# Binding the β-sheet face of CyaY

An open β-sheet poses an awkward chemical problem: a binder has to cover scattered nonpolar side chains while accommodating the polar groups between them. On the iron-sulfur cluster assembly protein CyaY, the site mixes a tryptophan and several aliphatic residues with serines, glutamines, arginines and a histidine. Our 73-residue minibinder meets it mainly with helices 1 and 4.

The target sequence: MSLTEARFHDLVDALQEALEDAFDASDLDLDLENSGGVLTVRFDNGSQLIFSRQEPLRQLWLAARSGGFHFDYDENAGGWVCDANGEALPAMLARLTREQAGCEVDFGAL

The starting binder: SNEENNFPVEIIVKEIKKLDPKNSPVLDRALKEFKEAKTKEEKRAVVEKYKEELAESPYFPMLAKIMMQEINQ

Folding the sequences together gives this model.
Amino acid sequence: MSLTEARFHDLVDALQEALEDAFDASDLDLDLENSGGVLTVRFDNGSQLIFSRQEPLRQLWLAARSGGFHFDYDENAGGWVCDANGEALPAMLARLTREQAGCEVDFGAL
Amino acid sequence: SNEENNFPVEIIVKEIKKLDPKNSPVLDRALKEFKEAKTKEEKRAVVEKYKEELAESPYFPMLAKIMMQEINQ
């Protein structure tokens, strides 16, 4: 029930791979970098989304132009949810990507 | 642009300060020195300096990785 360190990293690794796939499938002109467990998406306008992991809290962190967001993994739902408002990560990403890049990206496979 | 080069690091510092207010002054100083550094080598030196000053922080290691990615862009 509680996340082990190893399971937490496996879940974030799986998410980051799925994110890379979603952005690659979008045909957007963007750059992806994944190093040190941090995934950075840079849009054509120079703005970024940064997906990092705050291991002591077992949280996925997202830095977007509009602010910093923190997600807990919900084992029952099988997905990441924002700790501030309970919103699911795919819905939040669709909104943030639209706001930041003006584009619709399908995050349904997350 | 200079604003976008430092934007993610500033956001992450802000979020860490909420979790670790006792280190807020050190984190503010680290951010200021990182922004003022003029070369990649100087920025790397800032990261190494603050790894030592924030060695007890459980949250700085993630920030350090983000700073290093920013340098390598």

All structures here are predicted, and every effect on binding is computed from them, not measured. Each round makes one mutation in the template, meaning the best design so far.

## Helix 1 and the edge of the sheet

Round 1 changes the binder's glutamate 15 to glutamine. The glutamate, on helix 1, lies against the target's Trp61, Gly68 and His70 and hydrogen-bonds to the histidine. Predicted affinity falls. Gln15 keeps the hydrogen bond and the Trp61 contact but leaves Gly68, and the binder's Ile12 loses the target's Ala63. Since the amide is nearly the same size as the acid, the missing charge is the likely cause.

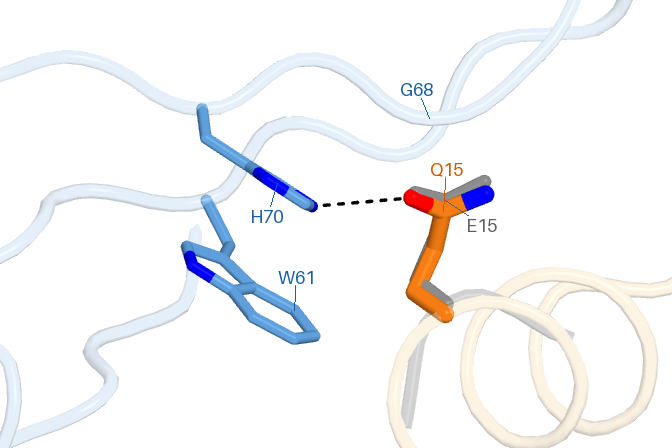
Glutamate 15 to glutamine, with the old side chain gray, the new one orange, and the target's Trp61, Gly68 and His70 blue. Only one of the repeated predictions is pictured each time, with dashes for its possible hydrogen bonds; the discussion ignores those that don't recur across predictions.

Round 2 takes the same partner of His70, glutamate 15, to tyrosine. The modelled interface deteriorates sharply. The binder can no longer be placed reliably, so there are no new contacts to read. Presumably the ring is hard to accommodate here, and it also gives up the charge.

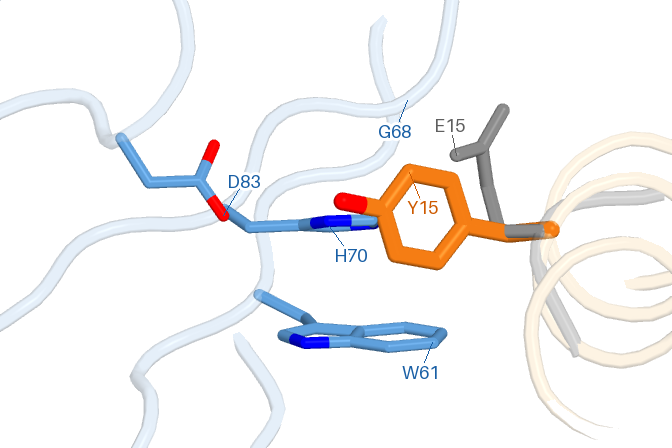
Glutamate 15 to tyrosine, overlaid on the template's pose beside the target's Trp61, Gly68, His70 and Asp83.

One turn back along the helix, round 3 changes isoleucine 11 to lysine. The isoleucine rests on the target's Ala63 and Gly67. This variant is far less likely to bind, by the model, and finds no dependable position. Alanine and glycine offer a close-fitting surface with nothing to balance a charge, which probably makes lysine costly to bury.

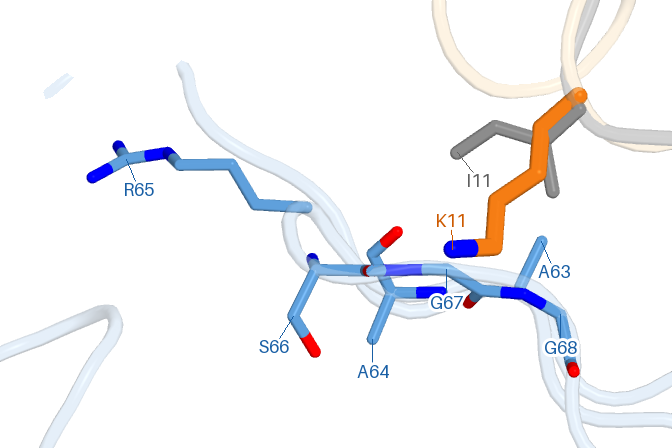
Isoleucine 11 to lysine, overlaid on the template's pose near target residues Ala63 through Gly68.

Round 4 shortens glutamate 15 to aspartate, at the contact with the target's Trp61, Gly68 and His70. Predicted affinity is essentially unchanged, and the template keeps its glutamate. Asp15 misses Gly68 but still touches Trp61 and hydrogen-bonds to His70, while the binder's Asn6 replaces Phe7 against the target's Arg65. Glutamine also loses Gly68 and fares worse, so charge seems to matter more than reach.

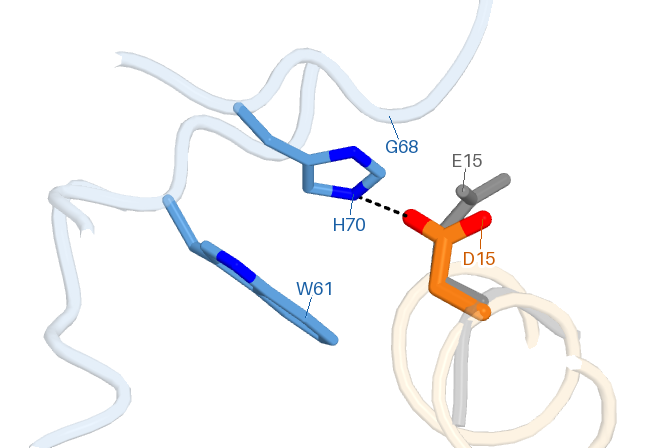
Glutamate 15 to aspartate, with the target's Trp61, Gly68 and His70.

Round 5 changes glutamate 15 to arginine, reversing the charge beside the target's His70. The calculation strongly disfavors it and gives no trustworthy arrangement of the chains. A long cation is plausibly a poor partner for a histidine that may be donating its hydrogen bond to the acid.

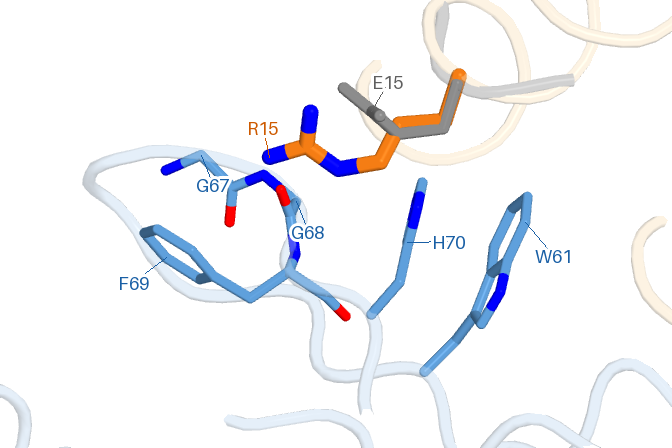
Glutamate 15 to arginine, overlaid on the template's pose by the target's Trp61 and Gly67 through His70.

## Both helices around the target's Trp61

Round 6 moves to helix 4 and changes tyrosine 59 to glutamate. The tyrosine covers the target's Gln54, Pro56 and Leu57, where a strand runs into a short helix. Predicted affinity falls steeply, and the binder's placement becomes uncertain. Proline and leucine present hydrocarbon, which a ring can probably cover much better than a carboxylate that prefers water.

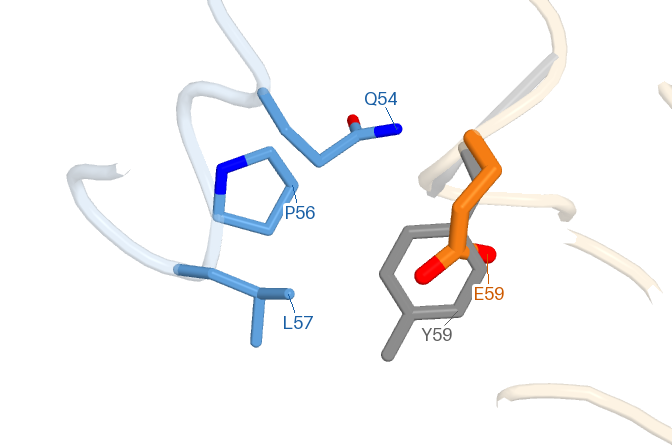
Tyrosine 59 to glutamate, overlaid on the template's pose against the target's Gln54, Pro56 and Leu57.

In round 7 the mutation is isoleucine 12 to serine, at a helix 1 position that sits on the target's Trp61 and Ala63. It is predicted to diminish binding greatly. Ser12 only grazes the tryptophan, and the binder's Phe7 and Ile11 lose the target's Arg65 and Gly67, respectively. The isoleucine's nonpolar bulk appears to seat this whole stretch of helix.

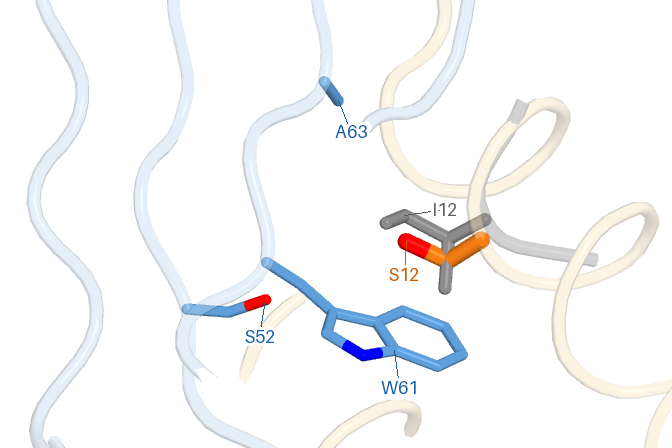
Isoleucine 12 to serine, with the target's Ser52, Trp61 and Ala63.

Round 8 changes methionine 62 to phenylalanine. From helix 4, the methionine lies along the target's Ser52, Arg53 and Gln54 and reaches Trp61. The modelled interface deteriorates badly, leaving no well-defined complex. Both residues are hydrophobic, so I suspect shape: a flexible chain can follow a surface that a rigid ring cannot.

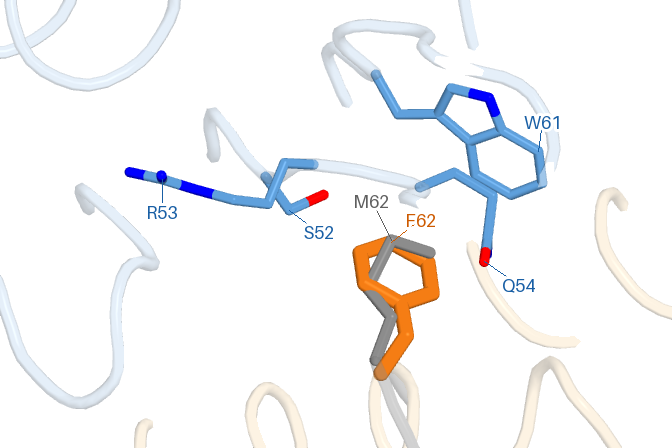
Methionine 62 to phenylalanine, with the target's Ser52, Arg53, Gln54 and Trp61.

Round 9 changes glutamate 15 to lysine, again replacing the acid that hydrogen-bonds to the target's His70. By the model, binding becomes much less likely, and the docking is unresolved. Lysine is slimmer than arginine yet fares similarly, which suggests that positive charge is itself unwelcome here.

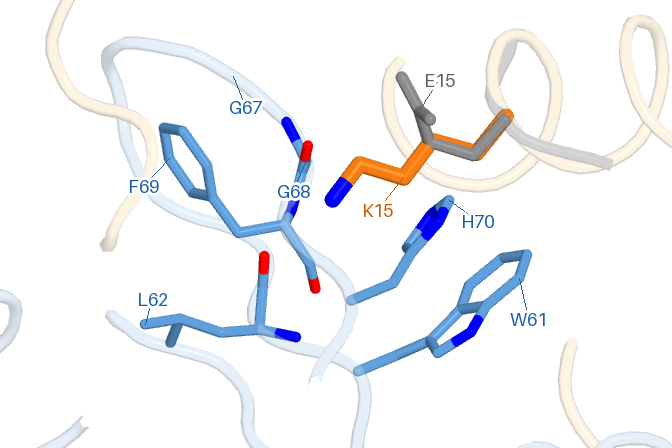
Glutamate 15 to lysine, overlaid on the template's pose near the target's Trp61, Gly68 and His70.

Round 10 trims isoleucine 16 to valine, where helix 1 touches the target's Trp61. The calculation has no real preference, and the template stays as it is. Val16 still reaches the tryptophan, although the binder's Phe7 and Tyr59 slip off the target's Arg65 and Leu57, respectively. The extra methyl group apparently contributes little.

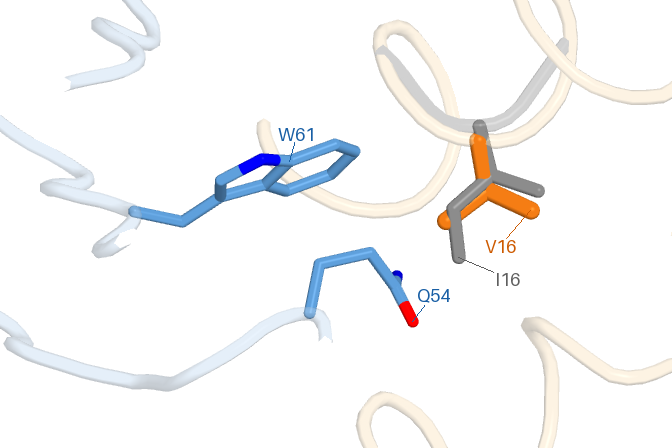
Isoleucine 16 to valine, with the target's Gln54 and Trp61.

Round 11 takes tyrosine 59 to serine, over the target's Gln54, Pro56 and Leu57. Predicted affinity drops a long way, and no credible binding geometry emerges. Serine is neutral, so charge alone cannot account for both results at this position. Loss of the ring's broad surface is the simpler explanation.

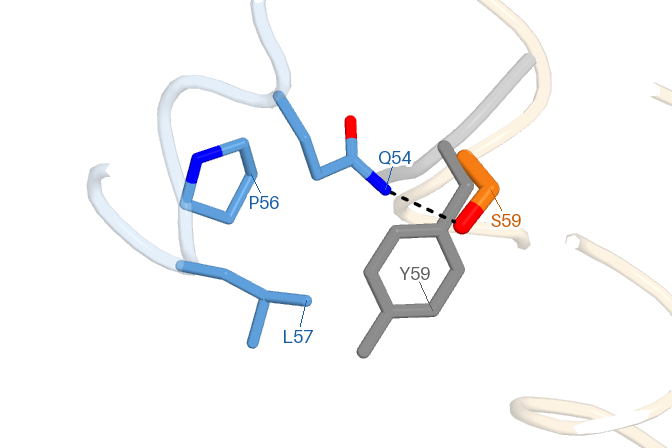
Tyrosine 59 to serine, with the target's Gln54, Pro56 and Leu57.

## Along helix 1, from the target's Ile50 to His70

Round 12 changes proline 8 to tyrosine. The proline, early in helix 1, touches the target's Ile50. The modelled interface improves greatly, and this variant becomes the template. Tyr8 keeps Ile50, extends across Gln48, Ala64 and Arg65, and hydrogen-bonds to the backbone of Gln48. The binder's Asn5 and Glu70 also gain hydrogen bonds to that glutamine, while Ile11 gives up the target's Ala63. The ring probably fills space that proline leaves empty, with its hydroxyl fixing it to the strand.

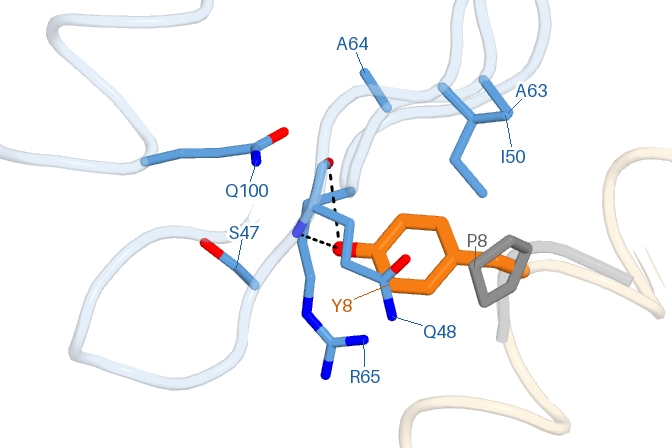
Proline 8 to tyrosine, with target residues including Gln48, Ile50, Ala64 and Arg65.

With Tyr8 in place, round 13 repeats isoleucine 16 to valine, against the target's Trp61. Predicted affinity holds about level, and the isoleucine stays. Valine preserves the tryptophan contact, so either branched side chain seems sufficient in both backgrounds.

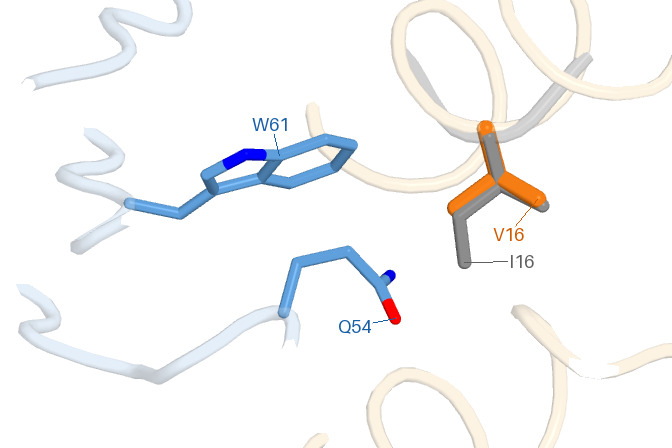
Isoleucine 16 to valine, beside the target's Gln54 and Trp61.

Round 14 changes phenylalanine 7 to glutamine. The phenylalanine leans on Arg65 in a target loop. The mutation is heavily disfavored by the calculation. Gln7 hardly reaches the arginine, and the binder shifts: its Glu4, Glu15 and Ile16 lose the target's Gly46, Gly68 and Trp61, respectively. New contacts from Tyr8 to the target's Ala63 and Arg65 backbone, and from Tyr59 to Trp61, do not compensate. That Arg65 contact lapses at little cost in rounds 4 and 10, so the ring may matter more beside Tyr8, or may help position the helix in other ways.

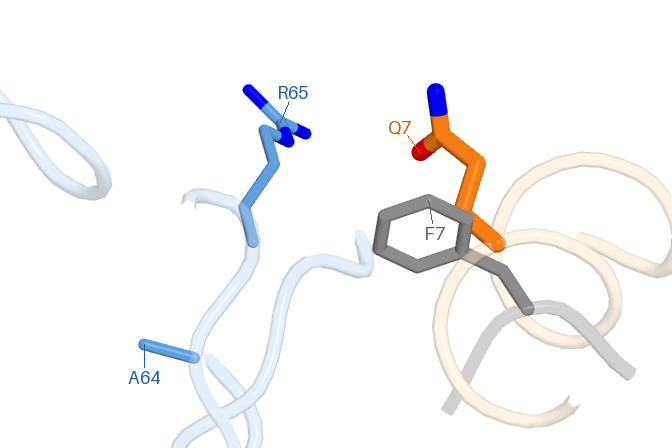
Phenylalanine 7 to glutamine, with the target's Ala64 and Arg65.

Round 15 revisits glutamate 15 to aspartate on the Tyr8 template, where the glutamate still meets the target's Trp61, Gly68 and His70. The modelled interface is about as good as before, and the mutation is not carried forward. Asp15 again loses Gly68 but retains Trp61 and the hydrogen bond to His70, consistent with a preference for an acid of either length.

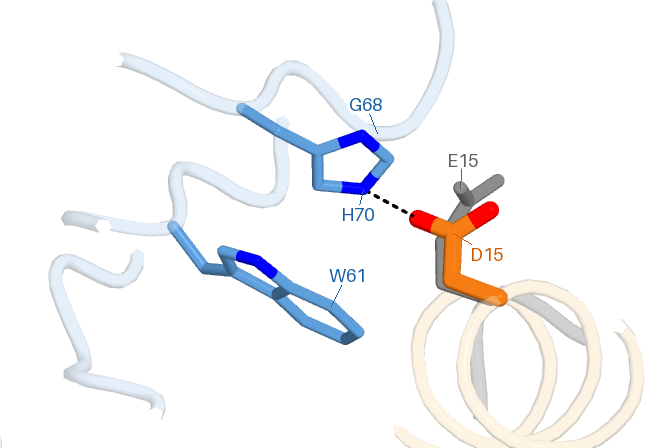
Glutamate 15 to aspartate, beside the target's Trp61, Gly68 and His70.

## Helix 4 and the rim of the site

Round 16 changes isoleucine 66 to valine. In the template this helix 4 residue contacts the target's Val38 and Ser52. Predicted affinity rises, and Val66 joins Tyr8 in the template. The valine keeps Val38 and trades Ser52 for Ile50. Meanwhile the binder's Met62 settles against the target's Gln54 and Trp61, and Tyr8 picks up Ala63. A smaller side chain may let the helix fit the sheet more snugly, with a better-matched nonpolar partner in Ile50.

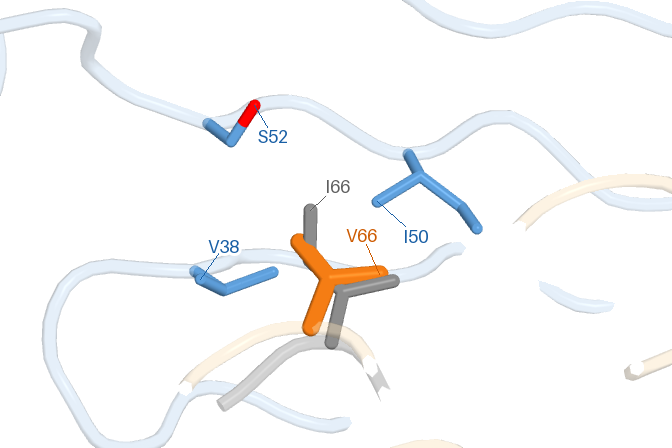
Isoleucine 66 to valine, with the target's Val38, Ile50 and Ser52.

Round 17 changes leucine 19 to aspartate, near the end of helix 1, where the leucine covers the target's Leu57 and Trp61. The variant is less likely to bind, by the model. Asp19 abandons both for a hydrogen bond to His70, and the binder moves. Its Ile11, Tyr59 and Met62 find additional contacts, but Asn5 loses its hydrogen bond to the target's Gln48, and Tyr8 comes away from Ser47 and Ala63. The new polar bond seems not to repay the lost hydrophobic cover.

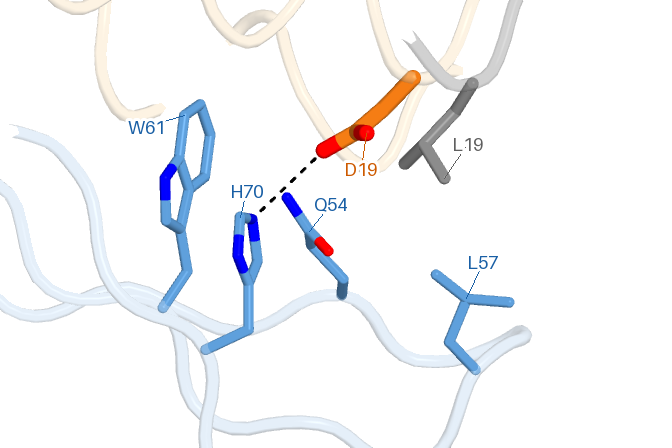
Leucine 19 to aspartate, with the target's Gln54, Leu57, Trp61 and His70.

Round 18 changes glutamate 56 to aspartate, at a binder loop position with no persistent target contact. Predicted binding is much the same, and the glutamate is retained. Asp56 makes no lasting contact either, which probably explains the indifference.

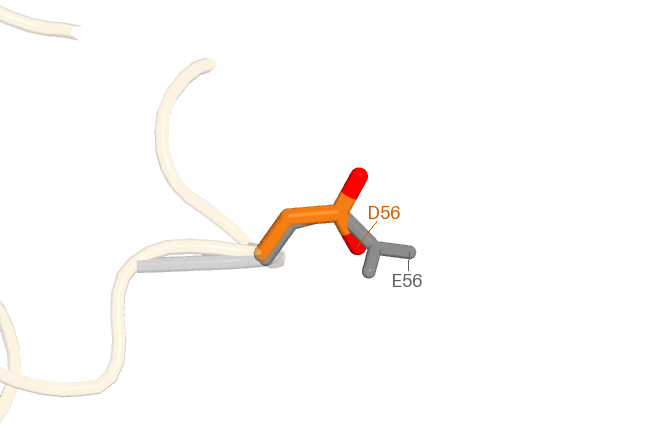
Glutamate 56 to aspartate, with no target residue near enough to show.

## The interface as a whole

The best design in the series combines proline 8 to tyrosine with isoleucine 66 to valine. Its complex is confidently predicted, and the calculation favors it far above the start.

Its sequence: SNEENNFYVEIIVKEIKKLDPKNSPVLDRALKEFKEAKTKEEKRAVVEKYKEELAESPYFPMLAKVMMQEINQ

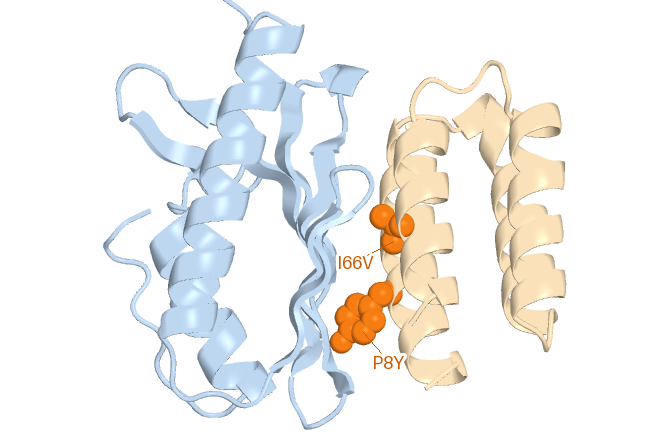
The whole final complex, with the target pale blue, the binder pale orange, and the changed side chains, Tyr8 and Val66, as orange spheres.

The predictions favor a binder that surrounds the target's Trp61 with aliphatic side chains, here Ile12, Ile16, Leu19 and a flexible Met62, with valine serving equally at position 16. Aromatic residues flank this core: Tyr8 spans the target's Gln48, Ile50 and Ala63 through Arg65, Phe7 lies on Arg65, and Tyr59 covers Pro56 and Leu57. The binder's Ile11 suits the surface at the target's Gly67, and a compact Val66 suits Val38 and Ile50.

Among polar contacts, the calculation prefers an acid at binder position 15, facing the target's His70. The binder's Asn5, Gln69, Glu70 and Gln73 add modelled hydrogen bonds around the target's Ser35, Thr40, Arg42 and Gln48, though no round tests them. The predictions argue against a cation or tyrosine at position 15, a rigid ring at 62, and the polar or charged replacements tried at 7, 11, 12, 19 and 59, even when one brings a new hydrogen bond.